The site on this target, a DUF411 domain-containing protein from Alphaproteobacteria, poses a problem of mixed chemistry. It is built largely from loops, with methionines and cysteines lying among acidic side chains, small hydroxyl groups and exposed backbone. A binder has to cover the nonpolar patches without leaving the polar groups between them stripped of both water and partners. Every structure and binding effect described here is predicted by computation, not measured.

The target sequence is: MQIDRRAVLVAIGAAVAIGGRGRAEDKPLVTVYKDPSCDCCDAWIGHIEGAGFPTKVVQTAGMSELKFNLRVPYTVRACHTAIVADYLVEGHVPAEAIVRLLAEKPVLKGGLAVPGMPVGSPGMEMPGTAPEEYDVLLFGDGEPRRFMRFRGGERI

The starting design, a 67-residue minibinder, is: GEYDENFSDEFVQMIFESAREYLRRHGLGKDLSPAELFRLIREGMRKYGHNSAQIMQYALQEVKARQ

Backbone model:
Amino acid sequence: MQIDRRAVLVAIGAAVAIGGRGRAEDKPLVTVYKDPSCDCCDAWIGHIEGAGFPTKVVQTAGMSELKFNLRVPYTVRACHTAIVADYLVEGHVPAEAIVRLLAEKPVLKGGLAVPGMPVGSPGMEMPGTAPEEYDVLLFGDGEPRRFMRFRGGERI
Amino acid sequence: GEYDENFSDEFVQMIFESAREYLRRHGLGKDLSPAELFRLIREGMRKYGHNSAQIMQYALQEVKARQ
Repeated sequence: MQIDRRAVLVAIGAAVAIGGRGRAEDKPLVTVYKDPSCDCCDAWIGHIEGAGFPTKVVQTAGMSELKFNLRVPYTVRACHTAIVADYLVEGHVPAEAIVRLLAEKPVLKGGLAVPGMPVGSPGMEMPGTAPEEYDVLLFGDGEPRRFMRFRGGERI
Repeated sequence: GEYDENFSDEFVQMIFESAREYLRRHGLGKDLSPAELFRLIREGMRKYGHNSAQIMQYALQEVKARQ
């Protein structure tokens, strides 16, 4: 009987010492600029929201001008452009990559891109068609480089 | 079709380039002209409206059926 009471008290004390921070950290707002016609952008937004990001959608017909003004390199351009914290997120970037970007906080004036619309990327799922492999590129000061690689929605 | 008038040229071009890159990577559509790929994309738009994934999938399936 005596040991069980001591073990309970120790466990309570350890739990109090370990339980530091709650889950109060909210993910930053993702502002998404998209053409009104882009349904795959809406599907991508669903993936981002499912990962816990709040979103704001701004529809515009001037996507090319927007990308020029934001200095999105032509080589990485995709259908939609998002801003999260101080970073750009161009195209069908998986939420896992955005989470990693925000944890690493690289010092640059760009962000992440998935060029084009790879089959199987978040928002471009095609039942009955095999998903493609693609890179998530980090761009900004310097040449774009591989940040992560995916097959469909799966990191590889 | 009237759906073609509701899409920006930039958005249509993005679907085209993505479909062309897919075909290249998988060795499909070697005899397919750019004009024919655009025609297939316009057919997909007529059938599927603004659903980019279905439009692209339609074009890819039509190319595969011709191989």

The binder meets the target mainly through helices 1 and 3 and the loops leading into them. Along helix 1, E10 faces target S64, F11 lies against target S37 and C38, M14 and S18 meet target M117, and Y22 and R25 reach target E132. From helix 3, A53, M56 and Q57 gather around target M126. All substitutions are in the binder. Each mutant is made from the best design so far, is compared with it, and replaces it only by ranking better.

The first mutant combines F11G with H50F and ranks worse. Glycine at position 11 loses the ring's contact with target S37 and C38, while F50 rests against S37 much as the histidine did. The missing ring, perhaps with glycine's poor fit to a helix, is the likelier cause, but the substitutions are not separated here.

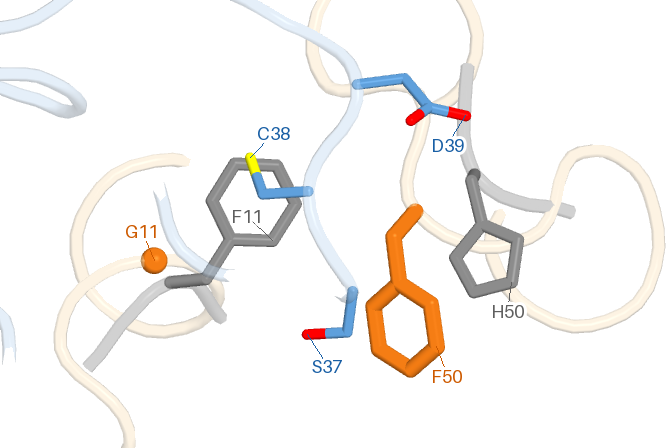
F11G and H50F beside target S37, C38 and D39, with old side chains in gray, new ones in orange and target residues in blue. Here and below, any dashes link polar atoms that lie close in one sampled model; the text counts only contacts that most of the models share.

F11Q on its own also ranks worse. Glutamine still reaches target C38 but no longer covers S37. A flexible amide is probably a poor replacement for a broad, flat face laid across this loop.

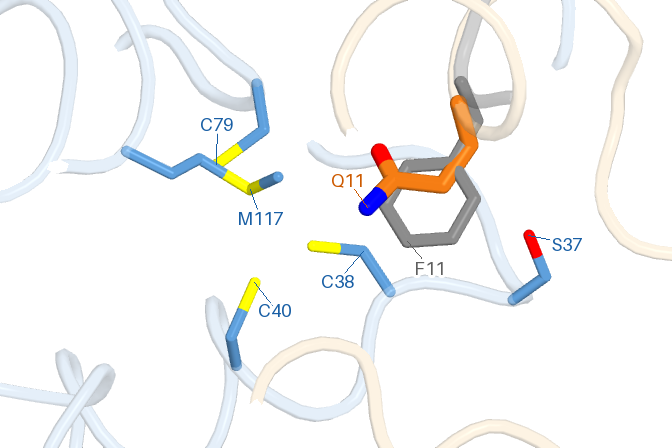
F11Q with target S37, C38, C40, C79 and M117.

Y22M leaves the ranking about where it was. Methionine keeps the nonpolar contact with target V119 and gives up the one with target E132, against which binder R25 and H26 now settle. Binder E10 also gains a hydrogen bond to the backbone of target M63. The neighbors seem able to compensate for the ring, but the design keeps Y22.

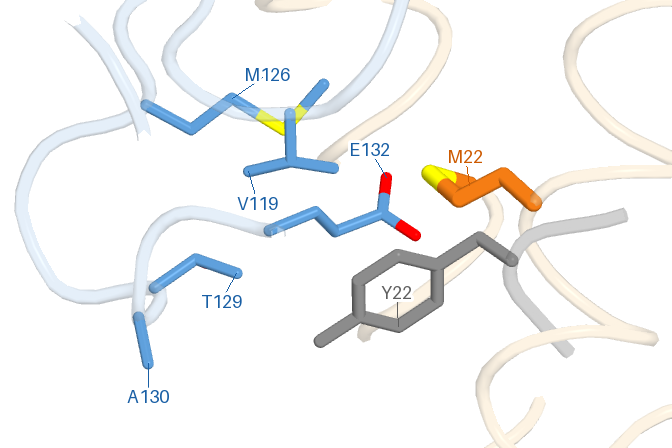
Y22M among target V119, M126, T129 and E132.

With N6L and Q57V together, the design ranks far worse, and the complex can no longer be placed reliably. Binder N6 only grazed target S37, whereas Q57 lay against target M126 and hydrogen-bonded to T129 and the backbone of P127. Valine's side chain can make no such bonds and is less at home in a helix. That makes Q57V the stronger suspect, though this pair cannot prove it.

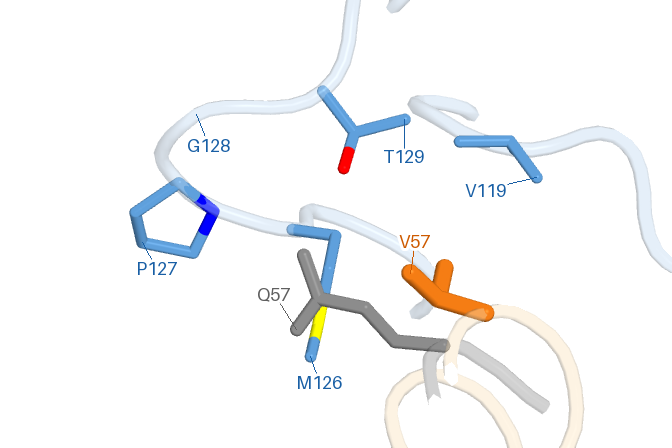
Q57V near target M126, P127, G128 and T129.

A53G ranks far worse and leaves the binder's position on the target uncertain. The alanine methyl group sat against target M124 and M126. Removing it plausibly opens a gap beside these methionines and loosens helix 3, so even a very small side chain can matter.

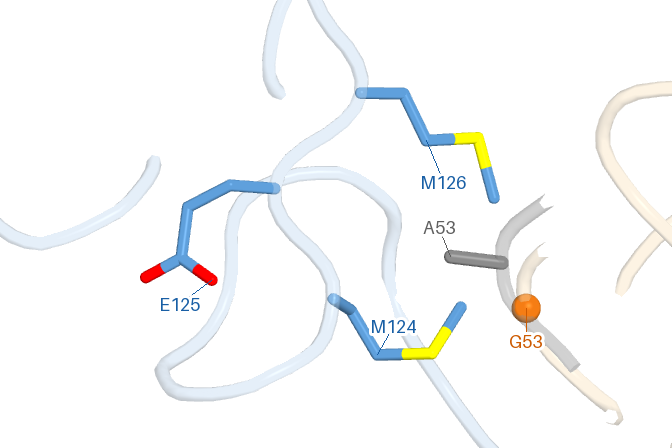
A53G next to target M124, E125 and M126.

N51K makes no real difference to the ranking and is not kept. Lysine, like asparagine, only brushes target D39, and elsewhere binder F11 slips off target S37. Placing a positive charge near an aspartate does not guarantee a salt bridge, and none appears here.

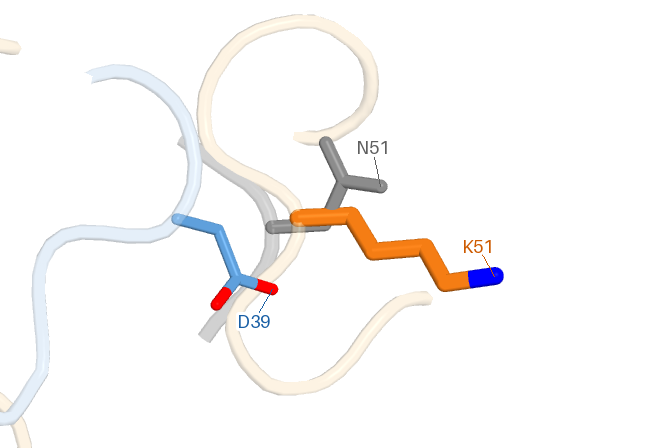
N51K and target D39.

The pair E10N and H50Q ranks worse. Binder E10 rested against target S64 and hydrogen-bonded to its backbone, while the shorter asparagine makes only glancing contact with S64, K67, A78 and C79. Q50 stays against target S37 and adds a backbone-to-backbone hydrogen bond with D39. The loosened contact at position 10 may outweigh that gain, although either substitution could contribute.

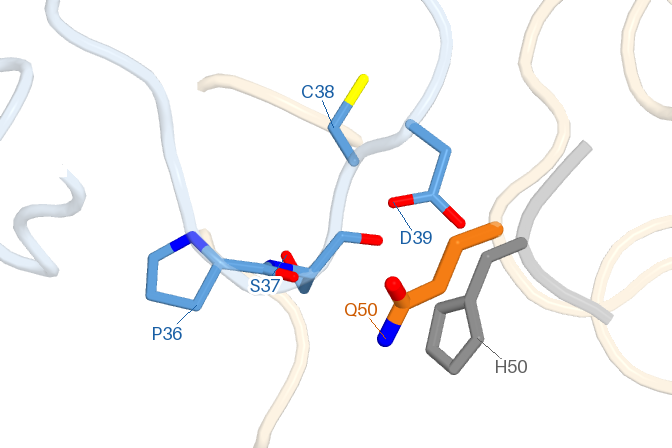
H50Q along target P36, S37, C38 and D39.

For S52H, the ranking is worse. Serine touched target C40, and histidine extends this to C38 and M117, while binder H50 gains a backbone hydrogen bond with target D39. The contacts alone do not explain the decline. One possibility is that a bulky, polar ring is costly to bury among these sulfur-containing side chains.

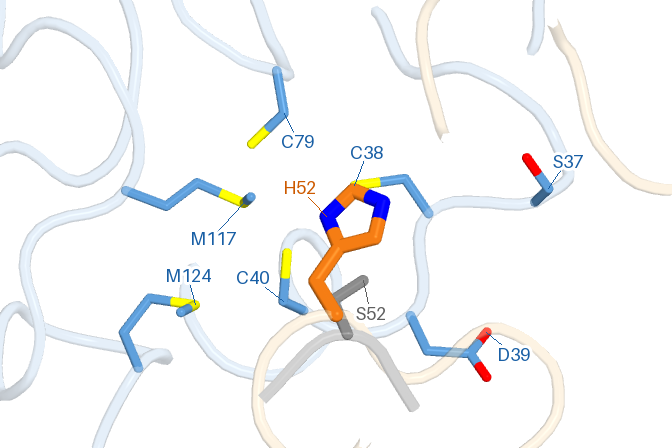
S52H surrounded by target C38, D39, C40 and M117.

E10K ranks far worse. Lysine loses the hydrogen bond to the backbone of target S64 and hardly meets that residue. Binder F11 leaves target S37, and new contacts from binder F7 to target D35 and binder M56 to target V119 do not make up the loss. With target K67 nearby, charge repulsion may add to the cost.

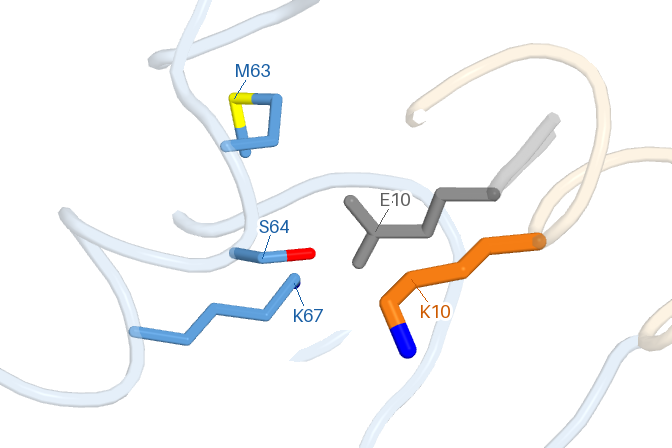
E10K facing target M63, S64 and K67.

Combining N6L with M56Y gives a mutant that ranks worse. Leucine at position 6 stays as marginal to target S37 as asparagine was. Tyrosine broadens the contact at position 56 from target M126 to include V119 and M124, and binder E10 gains a hydrogen bond to the backbone of target M63. These gains do not explain the outcome, and neither substitution can be singled out.

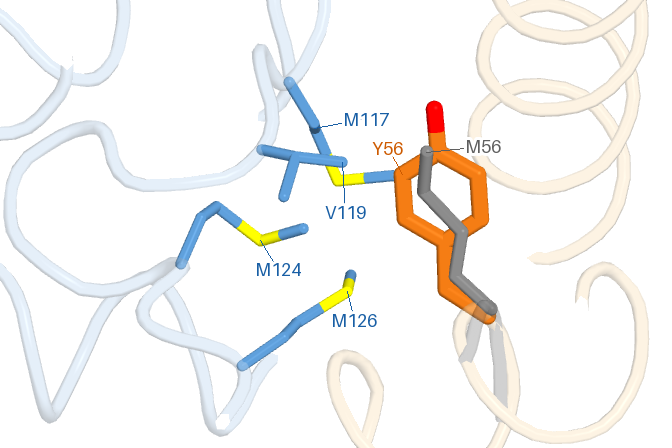
M56Y with target M117, V119, M124 and M126.

S8Y ranks worse. The serine hydrogen bond to target D35 disappears, tyrosine finds no lasting partner, and the binder shifts. Binder F7 moves against target D35 and M63, and Y22 bonds to the backbone of target A130. Meanwhile F11 loses target S37, A53 loses target M126 and Q57 loses its bond to target T129. A short hydroxyl side chain appears to help set the alignment of the whole interface.

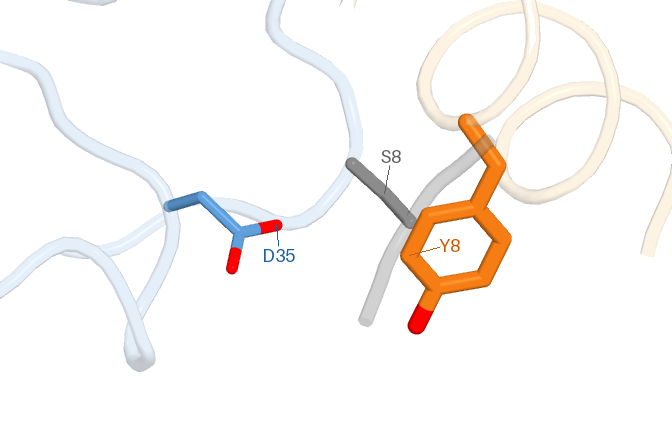
S8Y beside target D35.

S18A ranks better and becomes the best design so far. Alanine stays against target M117 but gives up serine's hydrogen bond to that residue's backbone. Binder H26 gains a hydrogen bond to target E132, while binder M14 loses target A78 and I15 loses M117. Alanine favors a helix and suits a methionine neighbor, which may be worth more than the lost bond.

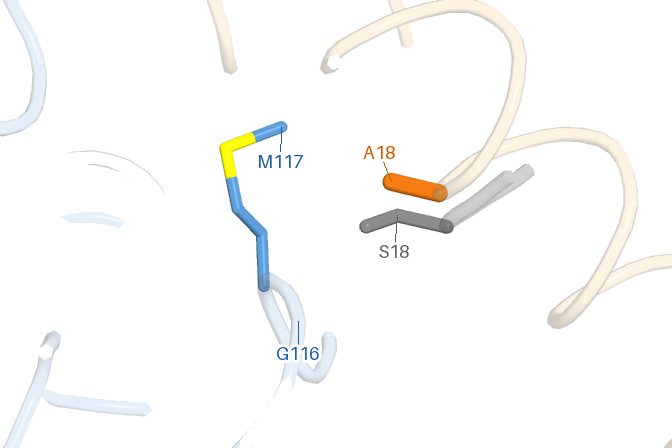
S18A against target G116 and M117.

On that background, E10Y ranks better and is carried forward too. The glutamate had been hydrogen-bonding to target S64 and the backbones of M63 and S64. Tyrosine instead lies against target M63 and C79 and bonds to the backbone of A78, while binder M14 trades target M117 for A78. The ring seems to use nonpolar surface that glutamate left uncovered, while still offering a polar group.

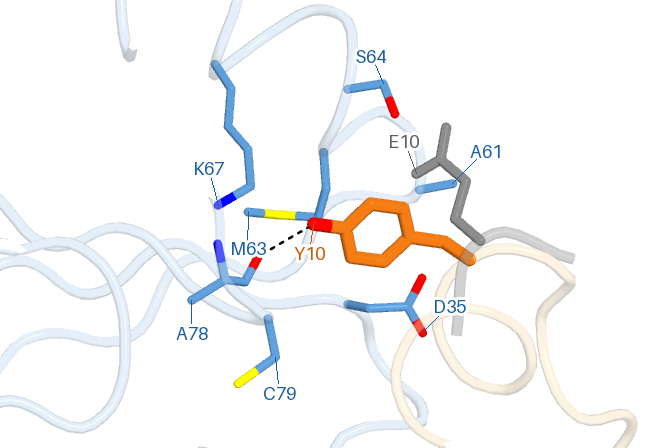
E10Y among target M63, S64, K67, A78 and C79.

Y10W together with F11W ranks better, and both join S18A in the best design so far. W10 keeps target M63 and C79, reaches D35, and hydrogen-bonds to S64 in place of the A78 backbone. W11 covers target S37 and C38 as phenylalanine did. Larger rings may fill this region more completely, but the gain belongs to the pair, since neither is tested alone.

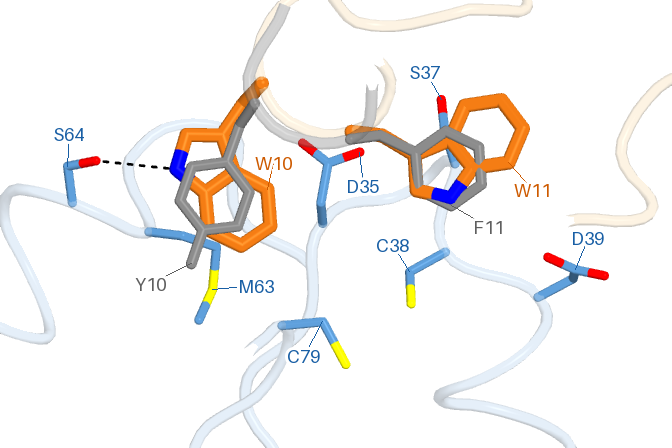
Y10W and F11W with target D35, S37, C38, M63, S64 and C79.

The next mutant, Q57L, ranks worse. Leucine cannot reproduce glutamine's hydrogen bonds to target T129 and the P127 backbone, and it only skims M126. Because leucine suits a helix well, the loss points to the reach and polar tip of glutamine, in keeping with the earlier valine mutant.

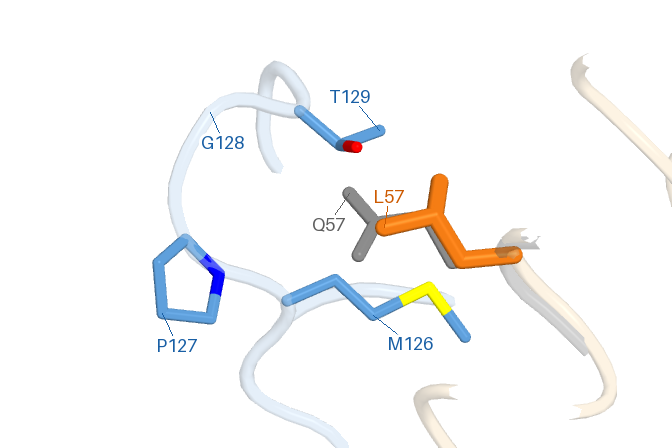
Q57L beside target M126, P127, G128 and T129.

R25K also ranks worse. Lysine preserves the salt bridge with target E132 and adds a hydrogen bond to the backbone of E133, but binder H26 loses its bond to E132. Charge alone is apparently not enough, and arginine's flat guanidinium may hold the glutamate where histidine can share it.

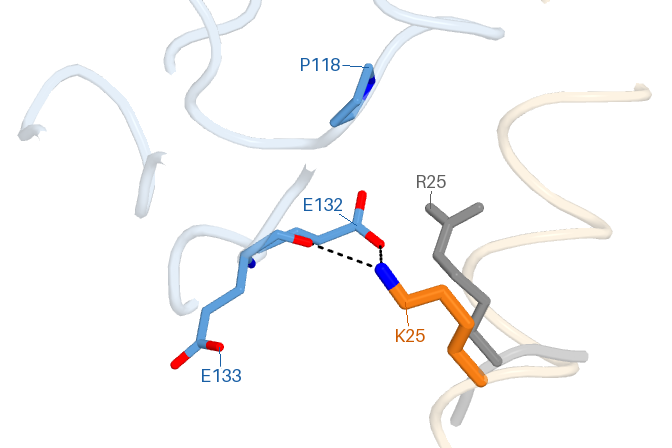
R25K near target P118, E132 and E133.

With H50Y, the design ranks worse. Both histidine and tyrosine sit at the fringe of target S37 and D39, so the local contacts offer no explanation. The visible change is elsewhere, where binder W10 loses its hydrogen bond to target S64, and the effect may be indirect.

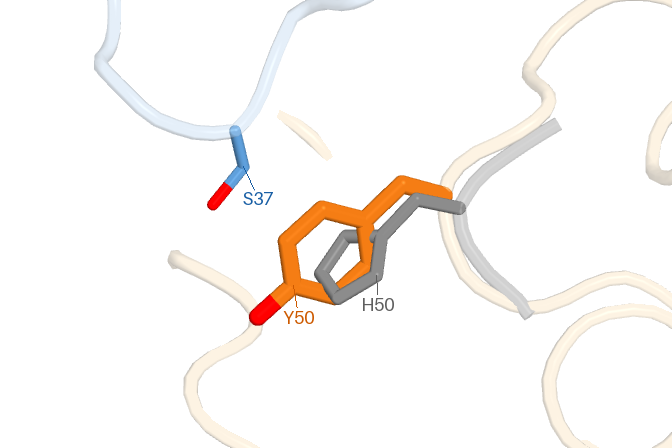
H50Y and target S37.

W10E combined with W11L ranks far worse. Glutamate retains a hydrogen bond to target S64 but abandons D35, M63 and C79, and leucine touches C38 without S37. Binder H26 also loses its bond to target E132, and new contacts from binder I15 to target M117 and binder A53 to target M124 do not compensate. The result fits a preference for large rings here, without showing which loss costs more.

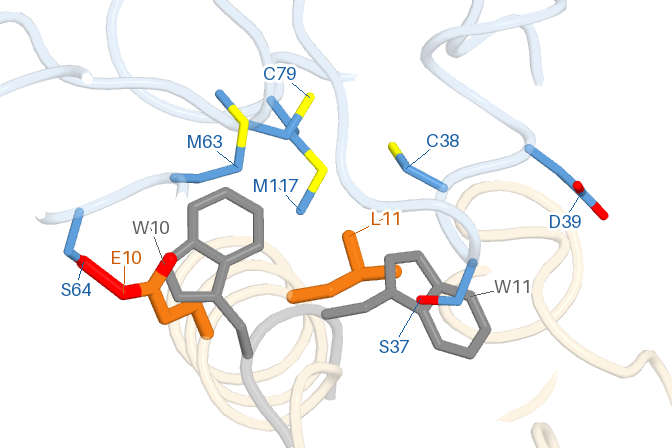
W10E and W11L with target S37, C38, M63, S64 and C79.

The mutant carrying M14A and M56Y ranks far worse. Alanine keeps target C79 but cannot reach A78, while Y56 spreads across target M117, V119, M124 and M126. Binder W10 gains contacts with target S64 and the C79 backbone, and I15 regains target M117, but W10 leaves target D35 and binder S8 loses its hydrogen bonds to target D35 and S37. Less bulk on helix 1 and more on helix 3 may tilt the binder, though the separate effects are unknown.

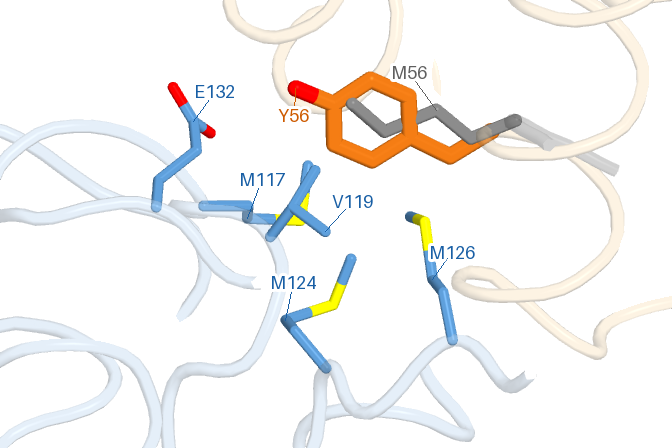
M56Y across target M117, V119, M124 and M126.

The best design overall carries E10W, F11W and S18A. It ranks far better than the start, and its interface is predicted with confidence.

Its sequence is: GEYDENFSDWWVQMIFEAAREYLRRHGLGKDLSPAELFRLIREGMRKYGHNSAQIMQYALQEVKARQ

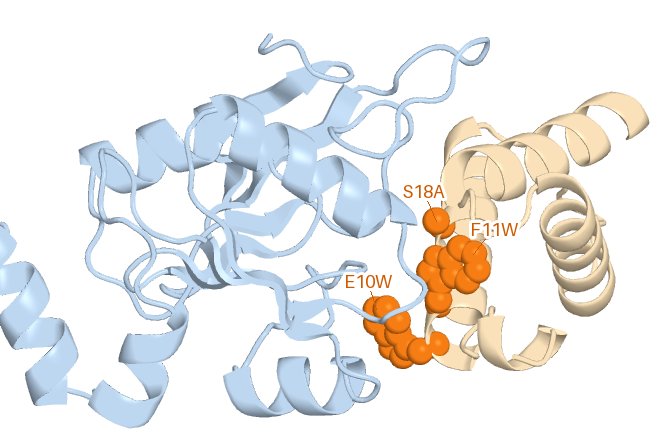
The final complex, with the target in pale blue, the binder in pale orange and the side chains that differ from the start as orange spheres.

The predictions favor a binder with large aromatic side chains at positions 10 and 11. The first covers target M63 and C79 while offering a hydrogen bond, and the second spans target S37 and C38. Methionine at 14 lies against target A78 and C79, and alanine is preferred to serine at 18, beside target M117. Position 22 accepts tyrosine or methionine against target V119. On helix 3, A53 and M56 supply nonpolar contact with target M126.

Around these contacts, the models favor specific polar partners: binder S8 for target D35, S52 for target D39, R25 and H26 for target E132, and Q57 for target T129 and the P127 backbone. They disfavor lysine at 10 or 25, glutamine at 11, glycine at 53, leucine at 57, and rings at 8 or 52. Tyrosine fares worse at 50, and also at 56, where it is seen only alongside other substitutions. Extra contacts do not by themselves improve predicted binding, and added bulk is favored only where helix 1 meets the target surface around C38, M63 and C79.